The target was the immunity protein Imm1 from Pseudonocardiaceae, or possibly one domain of it. Its site spanned several strands and their adjoining loops, mixing aromatic and aliphatic side chains with acidic and basic ones. All structures and binding outcomes described here were computed, and none was measured.

Target sequence: MHVDRLRRHAAGHADGEAIHRRCNAVVALSAWFDVVAEGPTIVRTAEELEVLLDQVADLEGPTIVELFVDGDLGRAVLDVGLHGAHGILYYAGGEHRDGTLSKAVDRVDVAPVLYYYMNNDREFPADAEVSVALVRAAAHQYMETGGDRPTAVDWQPRSGN

Starting sequence of the 93-residue minibinder: MFANIIQKLEFLIERLPREDGSFEEIAEELEDVKDSLGDEEITSDDAQEQVKDLKKKVDKLLDDNYPDYLLERIKDFLNVIEKFMEKFRLEFQ

Backbone model:
């Protein structure tokens, strides 16, 4: 019984009922978005990911949650920004060490967009915003692949960085 | 108040590539900053100077075309720490 003492913070998760752990290939994510929390949010299922994304989307203003594969020192990161019907993605890791941003197919507005990340304002070019449906699909792909760059969106370099 | 910041610093330190001497130095200095936050010694002049100096080292690595998302995240949290240090200084003055 020694393995689960600090696992879930009793946030209403239904996935902790088994007496014996059954190994599943699904990775857990650590999610960072709340500077005053006591630690990262641990996401263990696709359903928990949806709850997290809804939670972030309900915050006031455009907000980023930063995702890592829990326990993975590979240093791959996915930043997921939620902004109403739109959002933004930043990925770094593997073959994309220099960082990459989501890229819109059509771009009308050239004004930069500000997102909030743990007491920091993060500025992104307007052509990095994509539909929220694609942003959410990409977050799920990141979890399902264990940290690979999602294919749900087109990507551009973080040029000018 | 600092619990999530401390855990994020631990997370970032753990991921720094220690085979590079510049990153090893950053990791060692971040451990010192983390310890100051845990001991609530963030208002000392030494702690403030240490954070300023560490931020300059990070900026230099970023300017030398060493763009790494870890360095950018470290800079973000050093900025947060500086904001809290200034807030605490003013409240204790």
């Amino acid at each position: 019984m020694h393995v689960d003492r600090l696992r879930r913070h009793a946030a209403g998760h239904a996935d902790g009922e088994a007496i014996h752990r059954r190994c599943n290939a699904v990775v857990a994510l650590s999610a960072w978005f709340d500077v005053v929390a006591e630690g990262p949010t641990i996401v263990r299922t696709a359903e928990e990911l949806e709850v997290l994304l809804d939670q972030v989307a309900d915050l006031e203003g455009p907000t980023i949650v930063e995702l890592f594969v829990d326990g993975d020192l590979g240093r791959a990161v996915l930043d997921v920004g939620l902004h109403g019907a739109h959002g933004i993605l930043y990925y770094a890791g593997g073959e994309h060490r220099d960082g990459t941003l989501s890229k819109a197919v059509d771009r009308v507005d050239v004004a930069p967009v500000l997102y909030y990340y743990m007491n920091n304002d993060r500025e992104f070019p307007a052509d990095a915003e994509v539909s929220v449906a694609l942003v959410r699909a990409a977050a799920h792909q990141y979890m399902e692949t264990g940290g690979d760059r999602p294919t749900a969106v087109d990507w551009q370099p973080r040029s000018g960085n | 108040m600092f619990a999530n910041i401390i855990q994020k610093l631990e997370f970032l330190i753990e991921r720094l590539p220690r085979e590079d001497g510049s990153f090893e130095e950053i990791a060692e200095e971040l451990e010192d900053v983390k310890d100051s936050l845990g001991d609530e010694e963030i208002t000392s002049d030494d702690a403030q100077e240490q954070v300023k100096d560490l931020k300059k080292k990070v900026d230099k690595l970023l300017d030398d075309n060493y763009p790494d998302y870890l360095l950018e995240r470290i800079k973000d949290f050093l900025n947060v720490i500086e904001k809290f240090m200034e807030k605490f200084r003013l409240e204790f003055q």

The binder met the site through helix 1, helix 4 and the loop preceding helix 4. Each mutant carried one or more swaps in the binder and was compared with the parent, the best design up to that point.

All told, the Arg15Tyr+Glu72Ile+Val80Ala mutant was predicted to bind far more weakly, and it was dropped. In the parent, Arg15 of helix 1 hydrogen-bonded to the backbone of target Asp72, Glu72 of helix 4 formed a salt bridge with target Arg158, and Val80 grazed the surface. Losing these polar anchors may have mattered, but the mutant could not be placed reliably on the target, so its contacts were unknown.

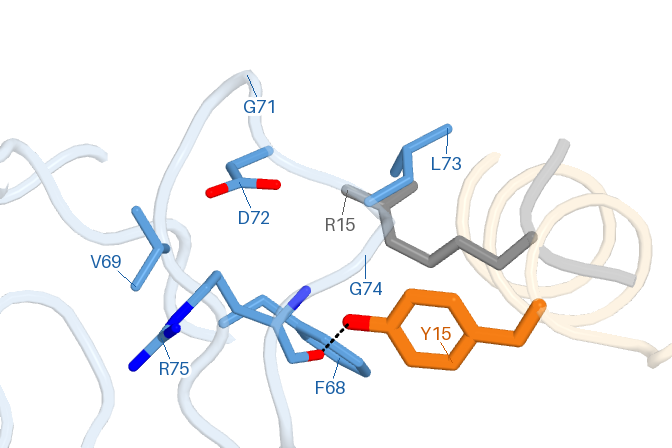
Arg15Tyr near target Asp72, Leu73 and Arg75, with the old side chain gray, the new one orange and target residues blue. Each close-up shows one of several predicted models, with close polar atoms joined by dashes; the text follows the consensus of the predictions, so the two can differ.

The binder bearing Asn4Val outperformed the parent in the prediction and replaced it. Asn4, in helix 1, had hydrogen-bonded to the backbone of target Asp34. Valine gave up that bond, kept the contacts with target Trp32, Ala37 and Gly39, and added target Val35, Met118 and a main-chain hydrogen bond to Ala37. This largely nonpolar patch apparently suited a hydrophobic side chain better than an amide.

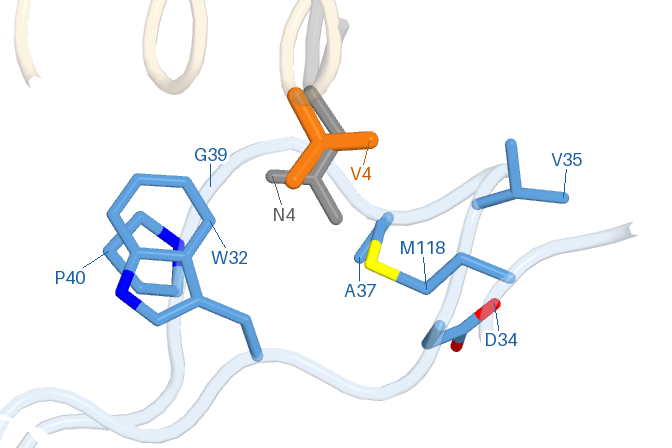
Asn4Val among target Trp32, Val35, Ala37 and Met118.

With Ala3Lys+Val4Ile+Asn79Glu, the binder's predicted engagement with the target was enhanced, and this mutant became the parent. Lys3, in helix 1, added a salt bridge to target Glu38, which alanine had merely touched. Ile4 occupied much the same patch as valine, and position 79 in helix 4 remained peripheral. The new charge pair was a plausible contributor, although no swap was isolated.

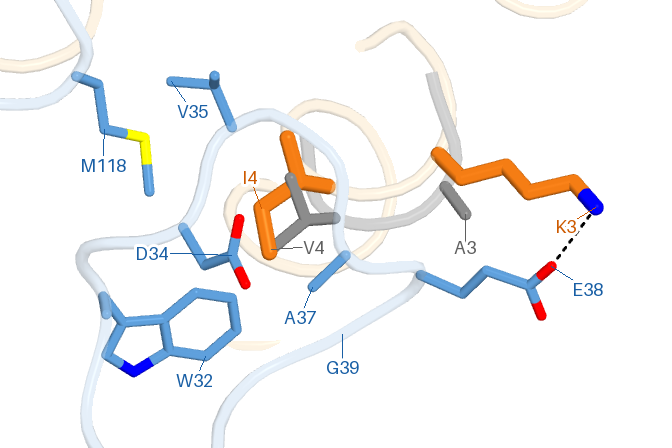
Val4Ile and Ala3Lys near target Trp32, Val35 and Glu38.

Overall, the Pro67Lys+Arg73Tyr mutant bound more weakly in the model and was discarded. Loop position 67 touched target Asp98 before and after. Arg73, in helix 4, had formed salt bridges with target Glu66 and Asp79, whereas tyrosine hydrogen-bonded to Glu66 and leaned against target Phe68. A neutral ring may have fitted this acidic spot poorly, though the loop swap could also have contributed.

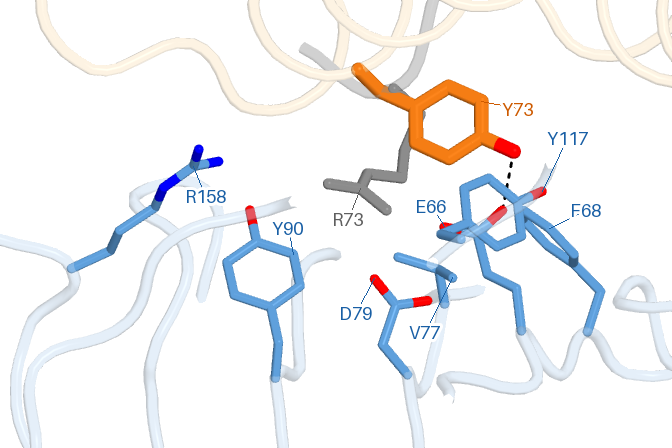
Arg73Tyr beside target Glu66, Phe68 and Asp79.

The binder carrying Arg15Gln+Tyr69Leu was predicted to perform about like the parent, which was retained. Gln15 still touched target Leu73 but lost the arginine's hydrogen bonds to the target backbone. Leu69, in the loop, kept nonpolar contact with target Ala76, Val77 and Ala92 without the tyrosine's hydrogen bonds. Neither set of bonds therefore seemed essential.

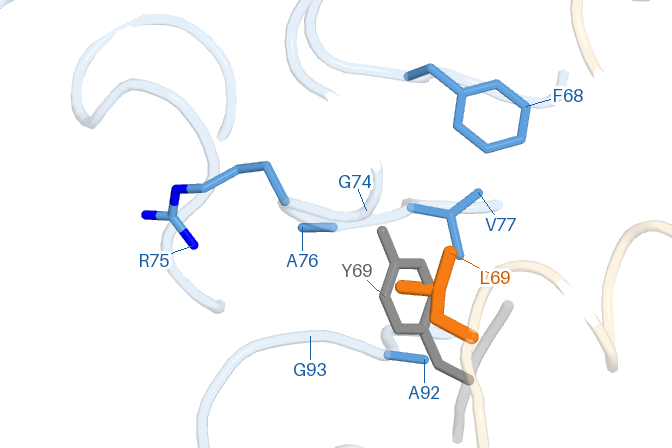
Tyr69Leu near target Ala76, Val77 and Ala92.

When the binder took on Glu72Asn, its predicted engagement was impaired, and the parent stood. The glutamate had hydrogen-bonded to target Tyr90 and paired with target Arg158. The shorter, neutral asparagine only brushed target Arg97 and Arg158, suggesting that this basic corner favored a carboxylate with enough reach.

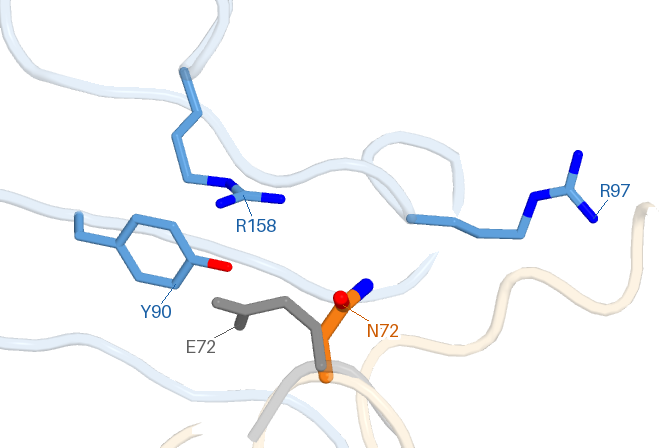
Glu72Asn near target Tyr90, Arg97 and Arg158.

The Gln7Met mutant was predicted to bind far more weakly and was not kept. Gln7, in helix 1, had rested against target Trp32 and Gly39, while methionine left the tryptophan for target Gly39 and Pro40. An amide may have suited the exposed backbone of this target loop better, but the contacts did not fully explain so large a loss.

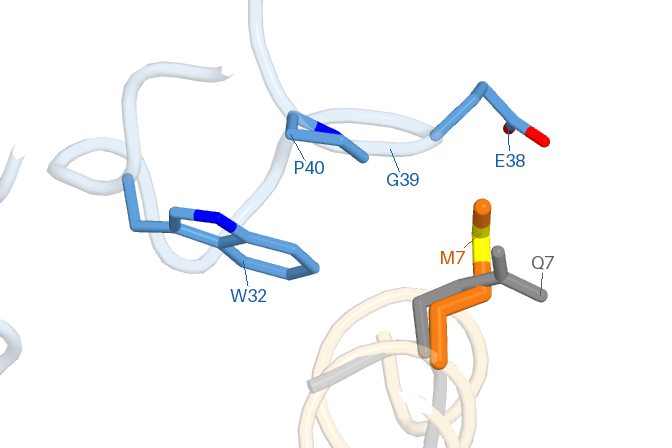
Gln7Met among target Trp32, Gly39 and Pro40.

The binder bearing Met1Gly+Phe11Val+Tyr69Val fell far short of the parent in the prediction and was set aside. Glycine nearly abolished the N-terminal contact with target Val35. Val11, in helix 1, kept target Trp32 and Phe68 but no longer reached Ser30. The binder also shifted on the target, bringing Val69 against target Tyr90, Asp98 and Arg158. Shrinking these side chains together may have unsettled the fit, with no single cause identifiable.

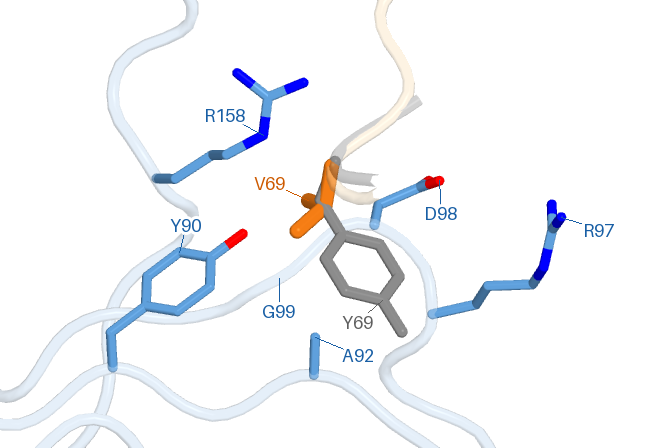
Tyr69Val near target Tyr90, Asp98 and Arg158, with the old binder laid onto the new pose.

With Lys8His+Asp68Gln+Arg73His, modelled engagement was severely impaired, leaving the parent in place. Lys8, in helix 1, had paired with target Glu66 and hydrogen-bonded to target Tyr117, and histidine did neither. His73 replaced the salt bridges to target Glu66 and Asp79 with a hydrogen bond to Glu66, while loop position 68 stayed marginal. Stripping the acidic patch of its positive partners was a likely cost.

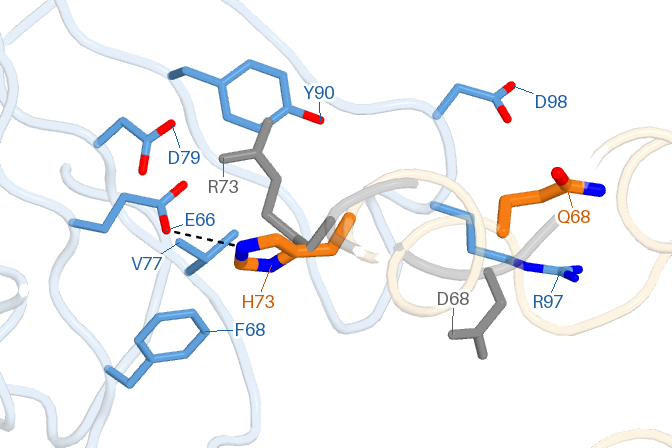
Arg73His and Asp68Gln near target Glu66, Asp79 and Arg97.

All told, the Tyr69Phe+Lys75Tyr+Lys87Leu mutant was expected to bind about as well as the parent and was not adopted. Phe69 covered much the same surface as tyrosine, including target Ala76, Val77 and Ala92, which again suggested that the hydroxyl was dispensable. Binder positions 75 and 87, in helix 4, had little or no contact with the target in either form.

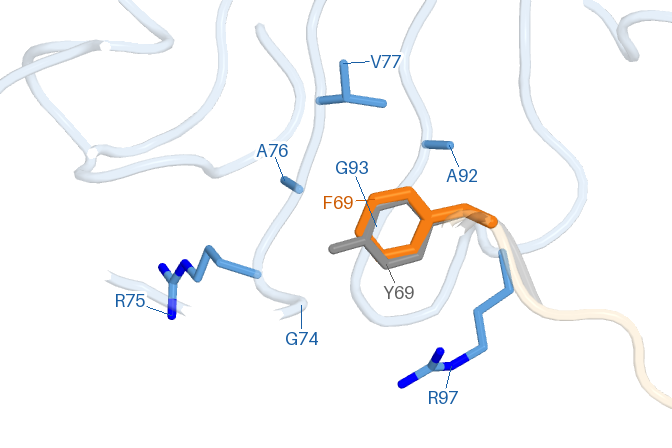
Tyr69Phe near target Ala76, Val77, Ala92 and Arg97.

The binder bearing Arg73His alone underperformed the parent in the model and was discarded. Like tyrosine earlier, histidine hydrogen-bonded to target Glu66 and lay against target Phe68 without the arginine's salt bridges. The bond from binder Glu72 to target Tyr90 also disappeared. A ring here apparently did not repay the interactions it displaced.

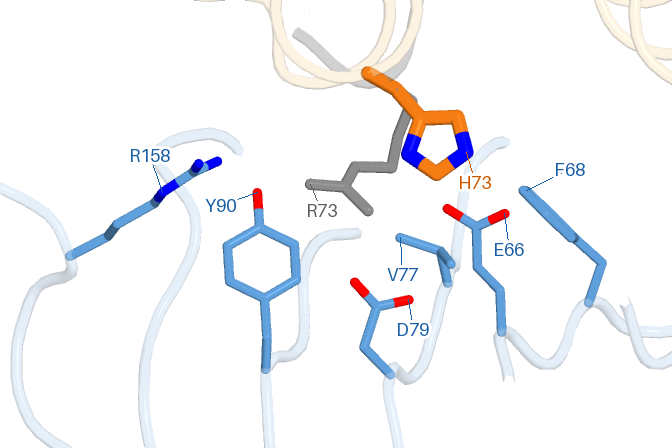
Arg73His beside target Glu66, Phe68, Val77 and Asp79.

Given Glu72Ala+Val80Asn, the binder was predicted to engage the target far less well, and the parent was kept. Alanine lost the polar links to target Tyr90 and Arg158. Asn80 gained a hydrogen bond to target Asn120 but gave up the valine's contact with target Tyr117. The loss exceeded that from Glu72Asn, perhaps reflecting the still smaller residue at 72, the polar one at 80, or both.

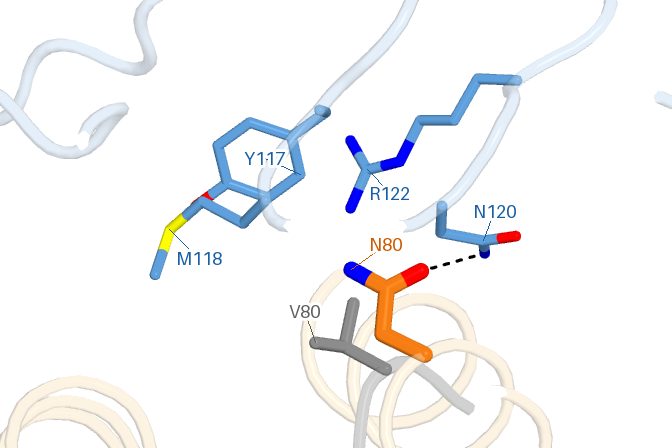
Val80Asn near target Tyr117, Met118 and Asn120.

The Ile4Val+Phe11Ile+Glu72Thr mutant bound more weakly in the prediction and was dropped. Val4 traded target Met118 for Ala37, and Ile11 traded target Ser30 for Leu73, both retaining target Trp32. Thr72 lost the hydrogen bond to target Tyr90 and the salt bridge to target Arg158. That loss echoed Glu72Asn and could have accounted for the result, though the other swaps were not excluded.

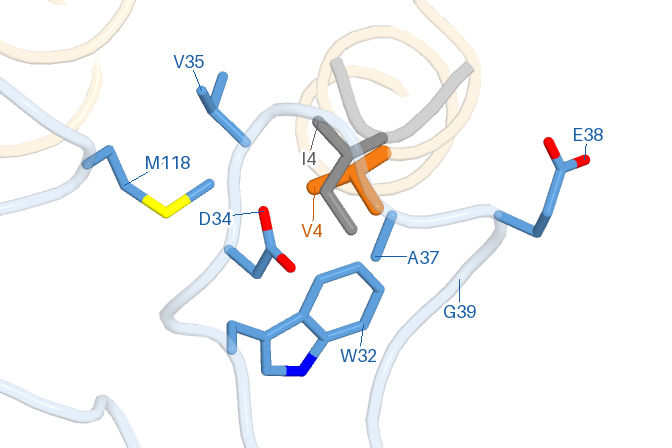
Ile4Val among target Trp32, Val35, Ala37 and Met118.

The binder carrying Tyr69Val+Arg73Thr was predicted to outperform the parent and took its place. Val69 sat against target Ala92, Gly93 and Arg97, while Thr73 gave up the arginine's salt bridges and made only glancing contact. Binder Asp68 gained a salt bridge with target Arg75, and binder Asp76 settled against target Arg122. The smaller pair may have let these neighbors seat better, while removing a positive charge near target Arg158. Arg73 thus appeared replaceable, and the effect of Val69 seemed to depend on the accompanying swaps.

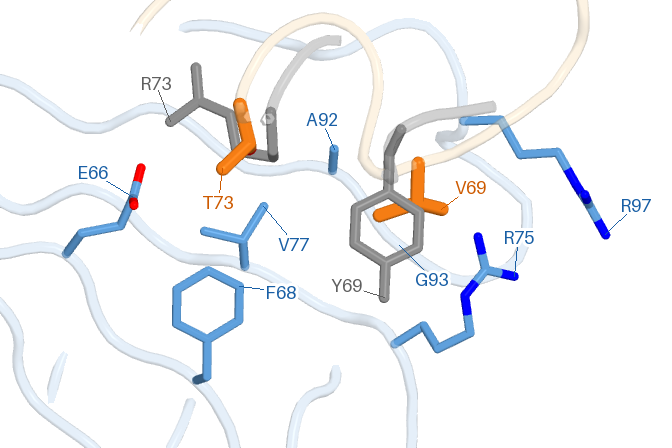
Tyr69Val and Arg73Thr near target Glu66, Arg75, Ala92 and Arg97.

With Ile5Phe+Phe11Leu, predicted engagement was roughly preserved, and the parent remained. Phe5, in helix 1, reached target Val35, where isoleucine had made no lasting contact. Leu11 lost target Ser30 but held Trp32 and Phe68. Either leucine was adequate on this aromatic surface or the added contact offset its cost.

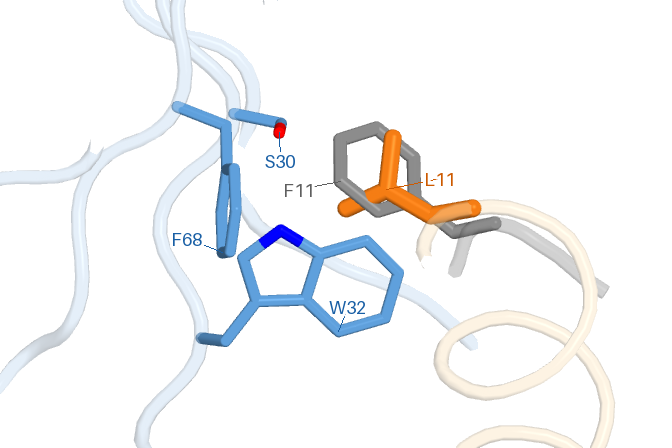
Phe11Leu beside target Ser30, Trp32 and Phe68.

Overall, the Ile4Thr+Leu70Ala mutant bound far more weakly in the model and was not carried forward. Thr4 hydrogen-bonded to the backbone of target Val35 and Ala37 but lost contact with Gly39, and binder Lys3 parted from target Glu38. Position 70, in helix 4, went from slight contact to none that persisted. The result fitted a hydrophobic preference at position 4, although Leu70 may also have supported the binder's fold.

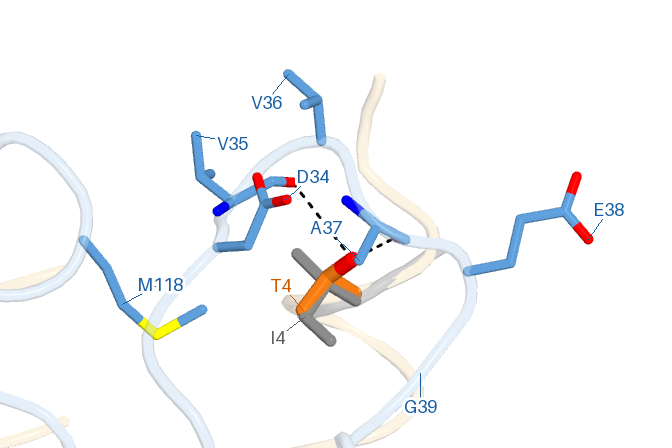
Ile4Thr near target Val35, Ala37 and Gly39.

The binder bearing Ile5Phe+Asn65Phe+Lys83Asn was computed to underperform the parent, which was retained. Positions 5 and 65, the latter in the loop, made no lasting target contact before or after. Asn83, in helix 4, hydrogen-bonded to target Asn120, against which the lysine had rested. Some contacts elsewhere came and went, but none clearly explained the decline.

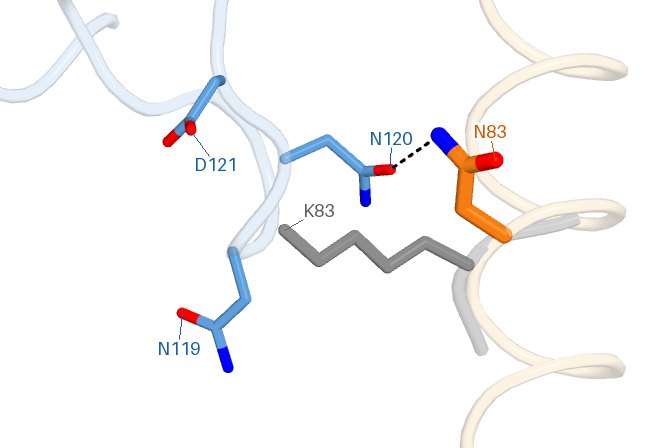
Lys83Asn near target Asn119, Asn120 and Asp121.

When the binder took on Met1Gly+Phe11Leu, its predicted engagement was greatly impaired, and the mutant was discarded. Gly1 scarcely reached target Val35, and Leu11 kept only target Trp32, losing Ser30 and Phe68. Leu11 had been tolerated alongside Phe5, and both Gly1 mutants fared poorly, which cast suspicion on the glycine. However, both also shrank position 11, and Met1 had left target Val35 in other mutants without evident penalty.

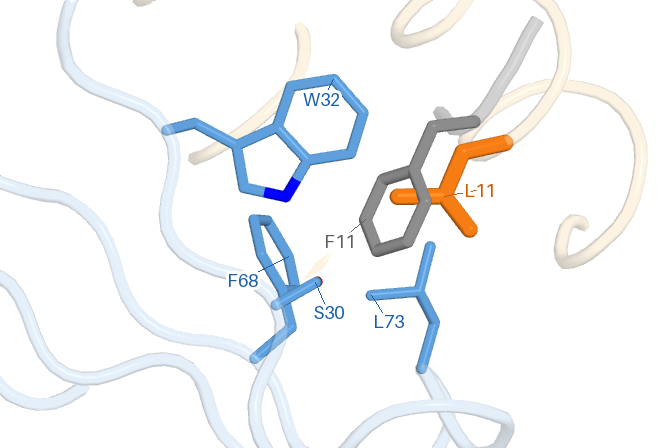
Phe11Leu near target Ser30, Trp32, Phe68 and Leu73.

The best design overall was the Tyr69Val+Arg73Thr mutant, which differed from the start by Ala3Lys+Asn4Ile+Tyr69Val+Arg73Thr+Asn79Glu. It was predicted to bind far better than the starting design, with a confidently modelled interface.

Final sequence: MFKIIIQKLEFLIERLPREDGSFEEIAEELEDVKDSLGDEEITSDDAQEQVKDLKKKVDKLLDDNYPDVLLETIKDFLEVIEKFMEKFRLEFQ

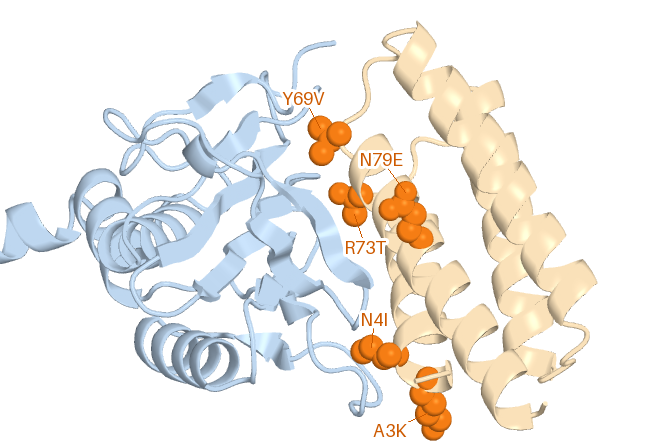
The final complex, with the target pale blue, the binder pale orange and side chains that differ from the start as orange spheres.

For this target, the predictions favored a binder whose helix 1 covered the surface around target Trp32, Val35 and Phe68, with isoleucine or valine at position 4, glutamine at 7 and a large hydrophobe such as phenylalanine at 11. They favored complementary charges around that core, most clearly binder Glu72 against target Arg158. With less direct support, binder Lys3 paired with target Glu38, Lys8 with Glu66, Asp68 with Arg75 and Asp76 with Arg122. Position 69 accepted several hydrophobic side chains, doing best as valine alongside Thr73, and Val80 supplied nonpolar contact with target Tyr117 and Met118.

The predictions argued against a polar residue at binder position 4, methionine at 7, a neutral residue at 72 and a ring at 73. Combinations that trimmed Met1 and Phe11 together, or removed Lys8 or Val80, were also disfavored. New hydrogen bonds at positions 4, 80 and 83 did not by themselves signal better predicted binding.